A nanobody against a helical patch of a DUF4919 protein

The surface this binder covers is mostly helix. One stretch near the target's amino terminus runs into a short loop, and a second, from further along the chain, mixes hydrophobic side chains with charged ones. The target is a DUF4919 domain-containing protein from Actinomycetes, possibly just one domain of it, and the binder is a 117-residue nanobody. All structures and binding effects here are inferred by computation, and none has been measured.

Target sequence: MSFDQSMETYALDPTPEHLEVLQRDIMALPDYDPLVQIAAVTTPLQQAGDHQGIVDALTSRMPGLFLAPGAHARLFRAYTELGDQAAADRERKFALLSMDAIRSSGTGEEEHPFRVLRVEDQYEVLAALGQHPSSQRTLSDERGDFDVHTVGEDREVWFELLWRERDRED

Starting nanobody: QVQLVESGGGLVQAGDSLRLSCAASGRTFDTLRMGWFRQAPGKERERVASINLVLDLTDYADSVKGRFTISRDNAKRTLYLQMNTLKPEDTAVYYCAAGRGARWAYWGQGTQVTVSS

Co-folded model of the target and the binder:
């Protein structure tokens, strides 16, 4: 209920304030997992051409995967292969919404990191930005918890790990 | 890189209906929101109706609820505004708009709707 309400509110009016509420509601879902490995779960199924298996694996983890751009993109491709145009269209739009949510949350600079719900989402954002990380480090301080990726020449991309702050406040 | 072209405006009498159309072209595949706005002379532009394309959720200004209906045809890439029971206060230039996030990034040129008493 709370999640359904915040999802609809954000979809109708995608402000930073509405996004923050939706992200908190997602992190409160029992099936939310910030360390989910969507690629590891789906790659063997993709290699086998098992598109229904991809749909089953990802939908069984919903709504906890909501706003995971990699999950929605894989569902889009799997539904496309299955010929379910309506579901494919919906997941494509969720993938766009999911990517926009992260990319609007910051600039990737230390002062304005991107804010993410999952470790794996970082790599979807880096790919969308055309960035090829060569190394990364984890940093925790009074500002919060971050992953910092070295990309290209001497540039960094900063991600704030939203679940880490919530976990500490327990 | 989205072009929006409105049509269907005109002069009508109070109580009449009009249907506005907005043809969208360009990179419309990535649009997540569309809406209708209006601007009467001397007034600020106001939202009339909007649709979220992810969940097909619609929203309306209080002044038009029950009289206006927003809808779309994805195959034709067209947004519609059905305006029933028109009133003189509905007189305005009506604009189609589109975007992905909080900002309405793309706007049409507008179509005039004039409702005489």
């Amino acid at each position: 209920m709370s999640f359904d309400q915040s999802m609809e509110t954000y979809a109708l009016d995608p402000t930073p304030e509405h996004l923050e509420v939706l992200q908190r509601d997602i992190m409160a879902l029992p099936d939310y997992d910030p360390l989910v490995q969507i690629a590891a779960v789906t790659t063997p199924l993709q290699q086998a051409g098992d598109h229904q298996g991809i749909v089953d694996a990802l939908t069984s983890r919903m709504p906890g995967l909501f706003l995971a751009p990699g999950a929605h993109a894989r569902l889009f491709r799997a539904y496309t292969e299955l010929g379910d145009q309506a579901a494919a269209d919906r997941e494509r739009k969720f993938a766009l919404l999911s990517m926009d949510a992260i990319r609007s949350s910051g600039t990737g600079e230390e002062e304005h990191p991107f804010r993410v719900l999952r470790v794996e989402d970082q790599y979807e954002v880096l790919a969308a930005l055309g960035q090829h990380p060569s190394s990364q480090r984890t940093l925790s301080d009074e500002r919060g918890d971050f992953d910092v990726h070295t990309v290209g020449e001497d540039r960094e991309v900063w991600f704030e790990l939203l679940w880490r702050e919530r976990d500490r406040e327990d | 890189q989205v072009q929006l072209v409105e049509s269907g405006g005109g002069l009508v009498q109070a109580g009449d209906s009009l249907r506005l159309s907005c043809a969208a072209s360009g990179r419309t595949f990535d649009t997540l929101r569309m809406g209708w706005f209006r601007q009467a002379p001397g007034k600020e532009r106001e939202r009339v109706a909007s649709i979220n394309l992810v969940l097909d959720l619609t929203d309306y200004a209080d002044s038009v609820k029950g009289r206006f209906t927003i809808s779309r045809d994805n195959a034709k890439r067209t947004l519609y505004l059905q305006m029933n029971t028109l009133k003189p206060e509905d007189t305005a230039v009506y604009y189609c708009a589109a975007g992905r996030g909080a900002r309405w990034a793309y706007w049409g040129q507008g179509t005039q709707v004039t409702v005489s008493s």

Residues are numbered sequentially along each chain, without an antibody numbering scheme. Every substitution is in the binder, and each candidate is compared with the parent sequence, meaning the best design so far.

Q: Binder R100, in CDR3, lies against target D100 and forms a salt bridge with it. What is the effect of R100G?

A: Predicted binding suffers, and the model cannot place the candidate reliably. Glycine removes the whole side chain and frees the backbone, so either lost contact or a looser CDR3 could be responsible.

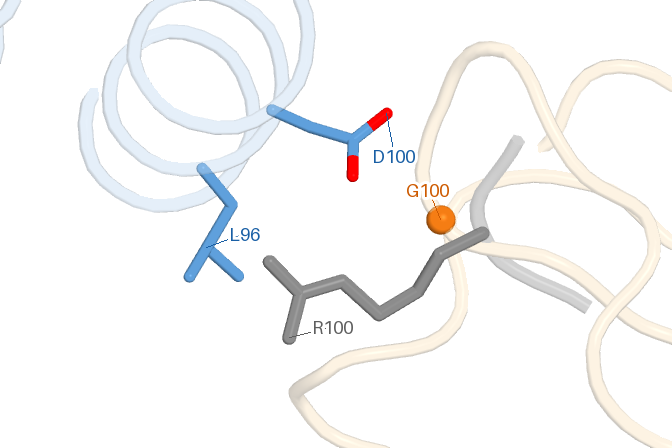
R100G beside target L96 and D100, with the old side chain gray, the new one orange and target residues blue. Dashes in these pictures mark polar contacts in a single prediction; some don't hold up in repeat predictions, and the text doesn't count them.

Q: In CDR2, L57 rests on target E8 and L12. How does the L57M variant bind compared with the parent sequence?

A: More weakly, by prediction, and with no dependable pose. Methionine is also hydrophobic, but its longer, more flexible chain may fit this spot less neatly than leucine.

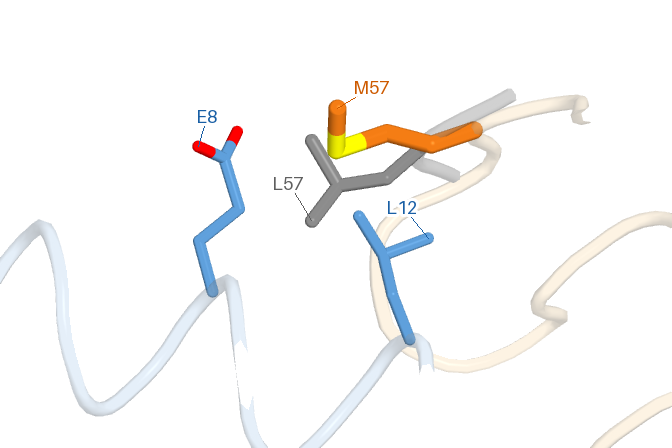
L57M with target E8 and L12.

Q: V54, also in CDR2, sits against target K93 and F94. What is the verdict on V54L?

A: Detrimental, as modelled, and the binder's placement becomes uncertain. Leucine adds a carbon and moves the branch away from the backbone, which may be awkward in a space suited to compact valine.

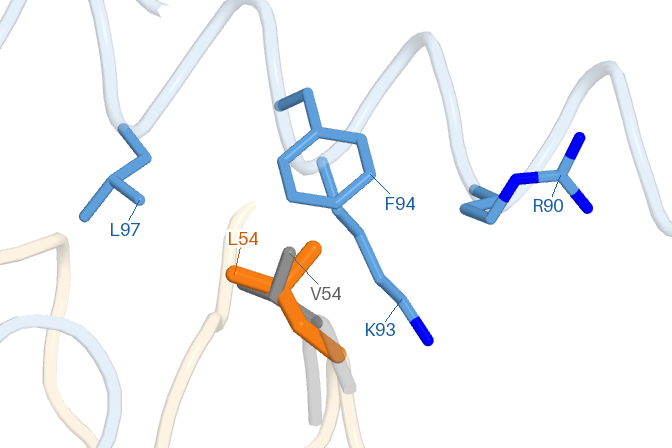
V54L among target R90, K93, F94 and L97.

Q: On either side of V54, binder L53 hydrogen-bonds through its backbone to target K93, and L55 touches target E8 and F94. Does L53V+V54L+L55V make a stronger binder or a weaker one?

A: A much weaker one is predicted, with no trustworthy pose. V54L is already unfavourable alone, and the flanking changes appear to add to the cost. All three residues remain hydrophobic, which suggests that shape matters in this loop.

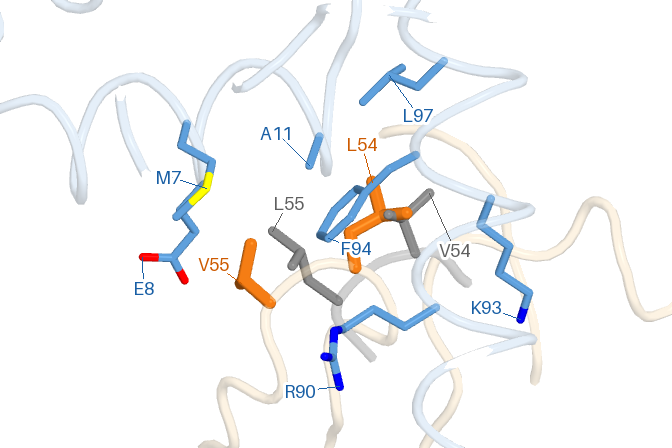
V54L and L55V near target M7, E8, K93 and F94.

Q: In CDR1, F29 leans on target R92 and makes a backbone hydrogen bond to it. Neither T31 nearby nor A105 in CDR3 has a steady contact. How does F29D+T31I+A105D affect binding?

A: Predicted binding improves greatly, and this candidate becomes the parent sequence. D29 keeps the backbone bond but loses the packing, while I31 and D105 have no lasting contact with the target.

Elsewhere, binder D30 gains a salt bridge with target R92, and the backbone of binder A102 bonds to target D100. Framework R72 no longer sits near the like charge of target K93, and binder R100 loses its salt bridge. A more acidic CDR1 plausibly suits the basic R92 and K93, but no single substitution can be credited.

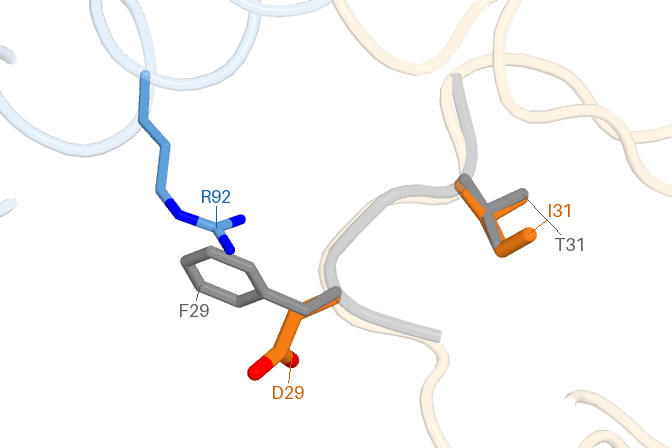
F29D and T31I with target R92.

Q: R33 in CDR1 and A102 in CDR3 both touch target P14, and A102 has its backbone bond to target D100. L57 still rests on target E8 and L12. How does R33I+L57I+A102S compare with the parent sequence?

A: It is expected to bind more weakly. I33 touches target L12 and P14, and I57 keeps the leucine's partners. S102 leaves P14 but retains the backbone bond, packs against target D100, and adds hydrogen bonds to it and to target S104. These contacts look reasonable and do not explain the decline.

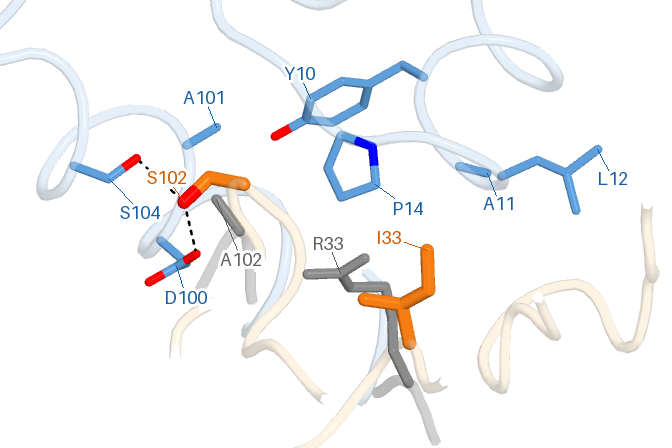
A102S and R33I near target L12, P14, D100 and S104.

Q: L32 in CDR1 nestles against target K93, L96 and L97. What is the verdict on L32I?

A: Detrimental, in the prediction, although I32 touches the same residues. The contacts give no explanation, but branching next to the backbone may alter the fit or the shape of the loop.

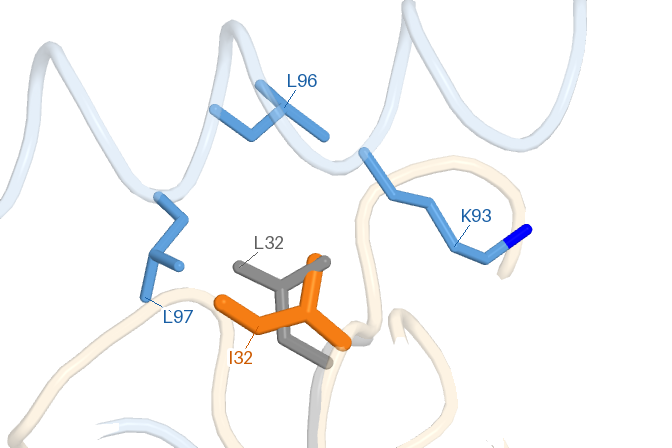
L32I against target K93, L96 and L97.

Q: D30 in CDR1 pairs with target R92 and touches L96. In CDR2, L55 contacts target E8, A11 and F94, and D59 contacts target L12. Is D30N+L55G+D59K stronger or weaker?

A: It is computed to be far weaker, and no reliable pose emerges. The candidate neutralises a salt-bridge partner, removes a hydrophobic side chain and reverses a charge. Any of these could contribute.

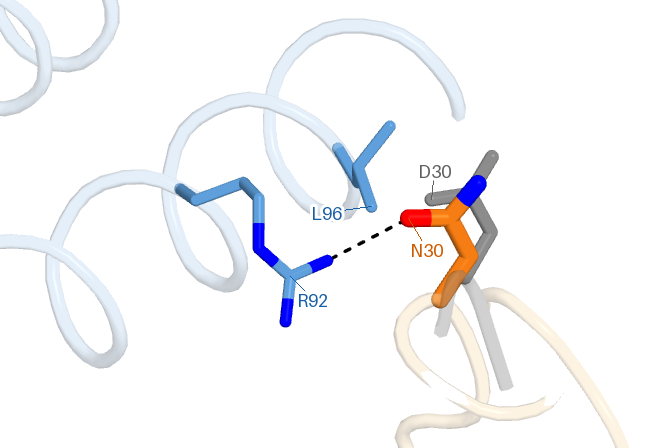
D30N with target R92 and L96.

Q: N52 in CDR2 touches target A11 and hydrogen-bonds to its backbone. L32 lies on target K93, L96 and L97, and A102 meets target P14 and D100. What does L32F+N52G+A102E do to binding?

A: Predicted binding suffers badly, leaving the pose unresolved. Phenylalanine may crowd the helix, glycine offers no side chain to A11, and glutamate could be repelled by target D100. Their separate costs are unknown.

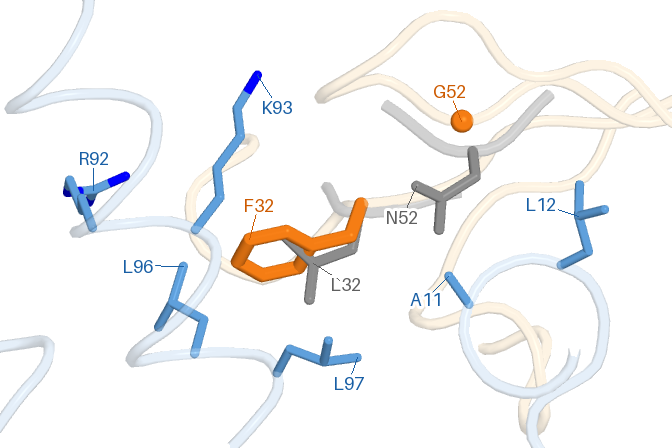
L32F and N52G, laid onto the earlier design's pose, near target A11, K93, L96 and L97.

Q: Together, V54, L55 and L57 of CDR2 cover target E8, A11, L12, K93 and F94. How does V54I+L55D+L57E bind relative to the parent sequence?

A: Far more weakly, as modelled, and without a convincing placement. Two leucines become acids beside the acidic target E8, so repulsion and lost hydrophobic packing are likely causes. The part played by V54I cannot be separated.

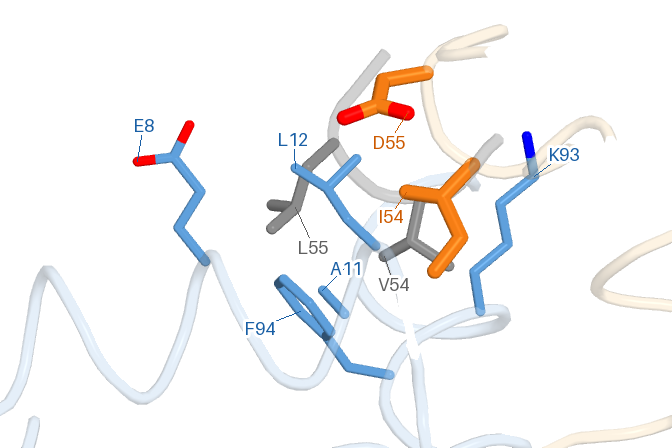
V54I and L55D near target E8, A11, K93 and F94.

Q: Binder N52 still touches target A11 and bonds to its backbone. What is the verdict on N52L?

A: Beneficial, by prediction, and this is the new parent sequence. L52 gives up the hydrogen bond and packs against target A11 and L12, a nonpolar pair that probably suits leucine better than asparagine.

The neighbours adjust too. Binder R33 now bonds to the backbone of A11, perhaps making up for the lost bond, and the backbones of binder D29 and I31 bond to target K93. Binder L32 loses touch with target K93 and L96, and binder L55 with target F94.

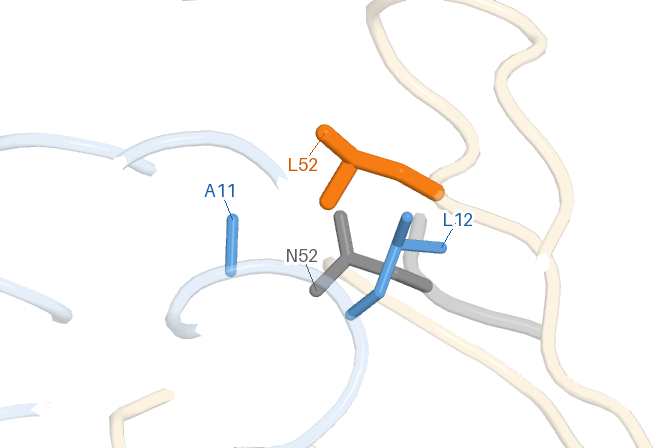
N52L with target A11 and L12.

Q: W104 in the binder's CDR3 only grazes target L12, D13 and P14. Does W104Y give a stronger binder or a weaker one?

A: A far weaker one is predicted, and its position is uncertain. Such light contact does not account for so large a loss. The tryptophan may support the conformation of CDR3 in a way the smaller tyrosine cannot.

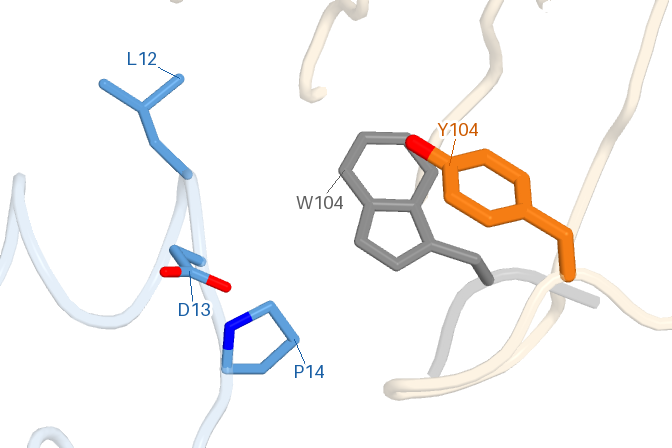
W104Y beside target L12, D13 and P14.

Q: R33 bonds to the backbone of target A11 and touches P14, while I51 and T58 in CDR2 just brush target L12. What is the effect of R33Y+I51F+T58S?

A: Computed binding falls sharply, and the candidate has no settled pose. Tyrosine may be unable to reproduce the arginine's hydrogen bond, and phenylalanine at 51 could disturb the nanobody's own packing. Neither change is tested alone.

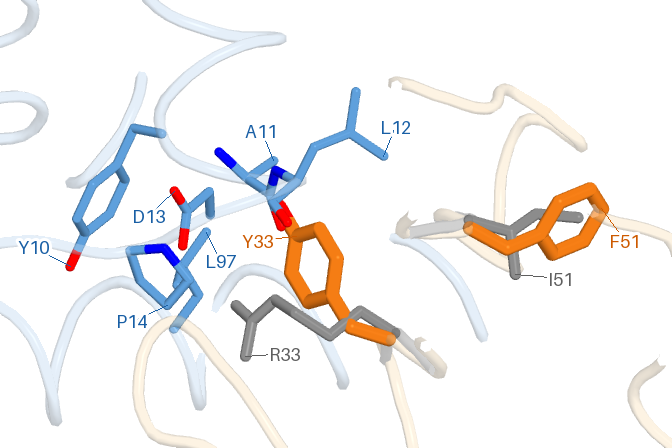
R33Y and I51F, laid onto the earlier design's pose, near target A11, L12 and P14.

Q: D30 in CDR1 forms a salt bridge with target R92 and touches L96. How does the D30L variant compare with the parent sequence?

A: It is predicted to bind much more weakly, and L30 makes no stable contact with the target. This single substitution suggests that the charge pair helps hold CDR1 in place, in keeping with the earlier candidate containing D30N.

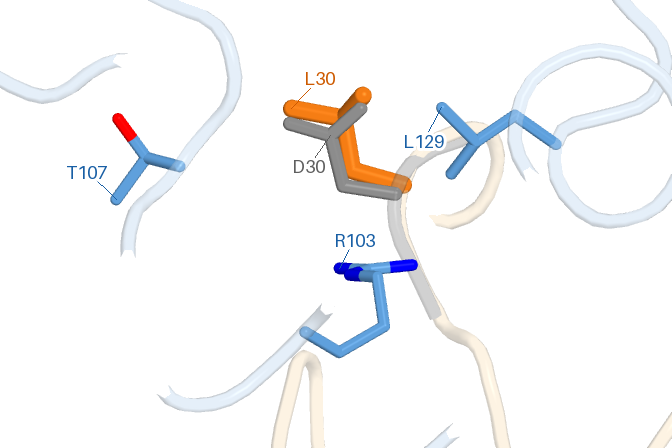
D30L, with the old binder laid onto the new pose, near target R103, T107 and L129.

Q: R33 contacts target A11 and P14, and S50 in CDR2 bonds to the backbone of target L12. G101 in CDR3 lightly touches target L96, L97 and D100. What is the verdict on R33F+S50V+G101E?

A: Strongly detrimental, as modelled, with no credible pose. Neither phenylalanine nor valine has a side chain that can donate a hydrogen bond to the target backbone, and glutamate brings bulk and negative charge near target D100. All three may contribute.

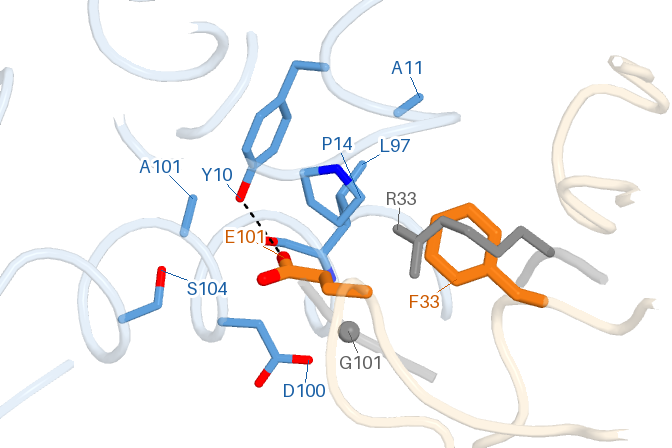
R33F and G101E near target A11, P14, L97 and D100.

Q: In the present parent sequence, R100 of CDR3 has no steady contact with the target. Is R100L stronger or weaker?

A: Stronger, by prediction, and the substitution is kept. L100 only brushes target L96, too little to explain the gain with confidence. Unlike the earlier R100G, this change comes after the salt bridge has gone and retains a substantial side chain, which may steady the loop.

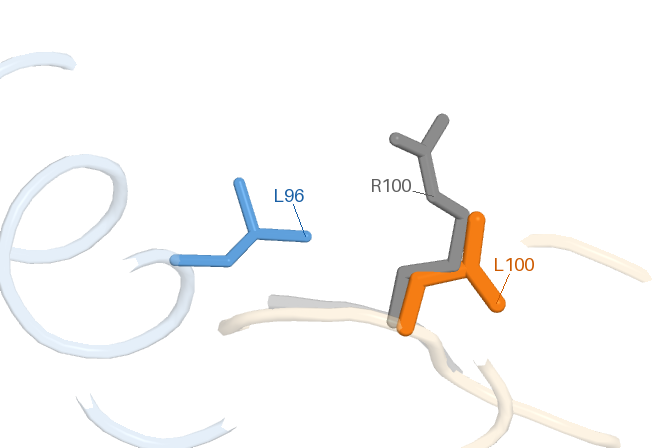
R100L beside target L96.

The best design overall carries F29D+T31I+N52L+R100L+A105D. Its predicted binding is far better than that of the starting nanobody, and its interface is modelled with confidence.

Final nanobody: QVQLVESGGGLVQAGDSLRLSCAASGRTDDILRMGWFRQAPGKERERVASILLVLDLTDYADSVKGRFTISRDNAKRTLYLQMNTLKPEDTAVYYCAAGLGARWDYWGQGTQVTVSS

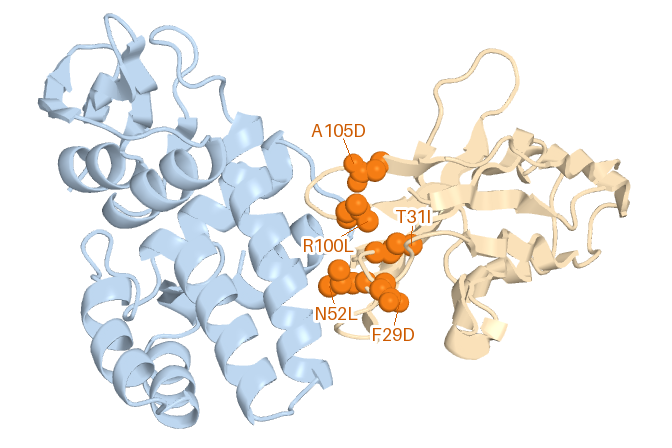
The whole final complex, with the target pale blue, the binder pale orange and side chains that differ from the start as orange spheres.

What does this target want from a binder? At its basic patch, the predictions favor an acidic CDR1. Binder D30 pairs with target R92, the backbones of binder D29 and I31 bond to target K93, and binder L32 rests on target L97.

In CDR2 they favor aliphatic side chains of particular shapes. In the final model, L52 covers target A11 and L12, V54 meets target R90 and F94, L55 meets target M7 and F94, and L57 lies on target E8.

Polar contacts complete the interface. Binder R33 and S50 bond to the target backbone at A11 and L12, and framework R47 pairs with target D13. Target D100 takes a salt bridge from binder R103 and a hydrogen bond from the backbone of binder A102. Despite their light contact, tryptophan is favored at binder position 104 and, in this setting, leucine at 100.

The predictions argue against removing the charge at binder position 30 and against even the conservative swaps tried at 32, 54, 57 and 104. With less certainty, since these changes come only in groups, they also discourage replacing binder R33, putting glycine at CDR2 contacts, and placing acids near target E8 or D100.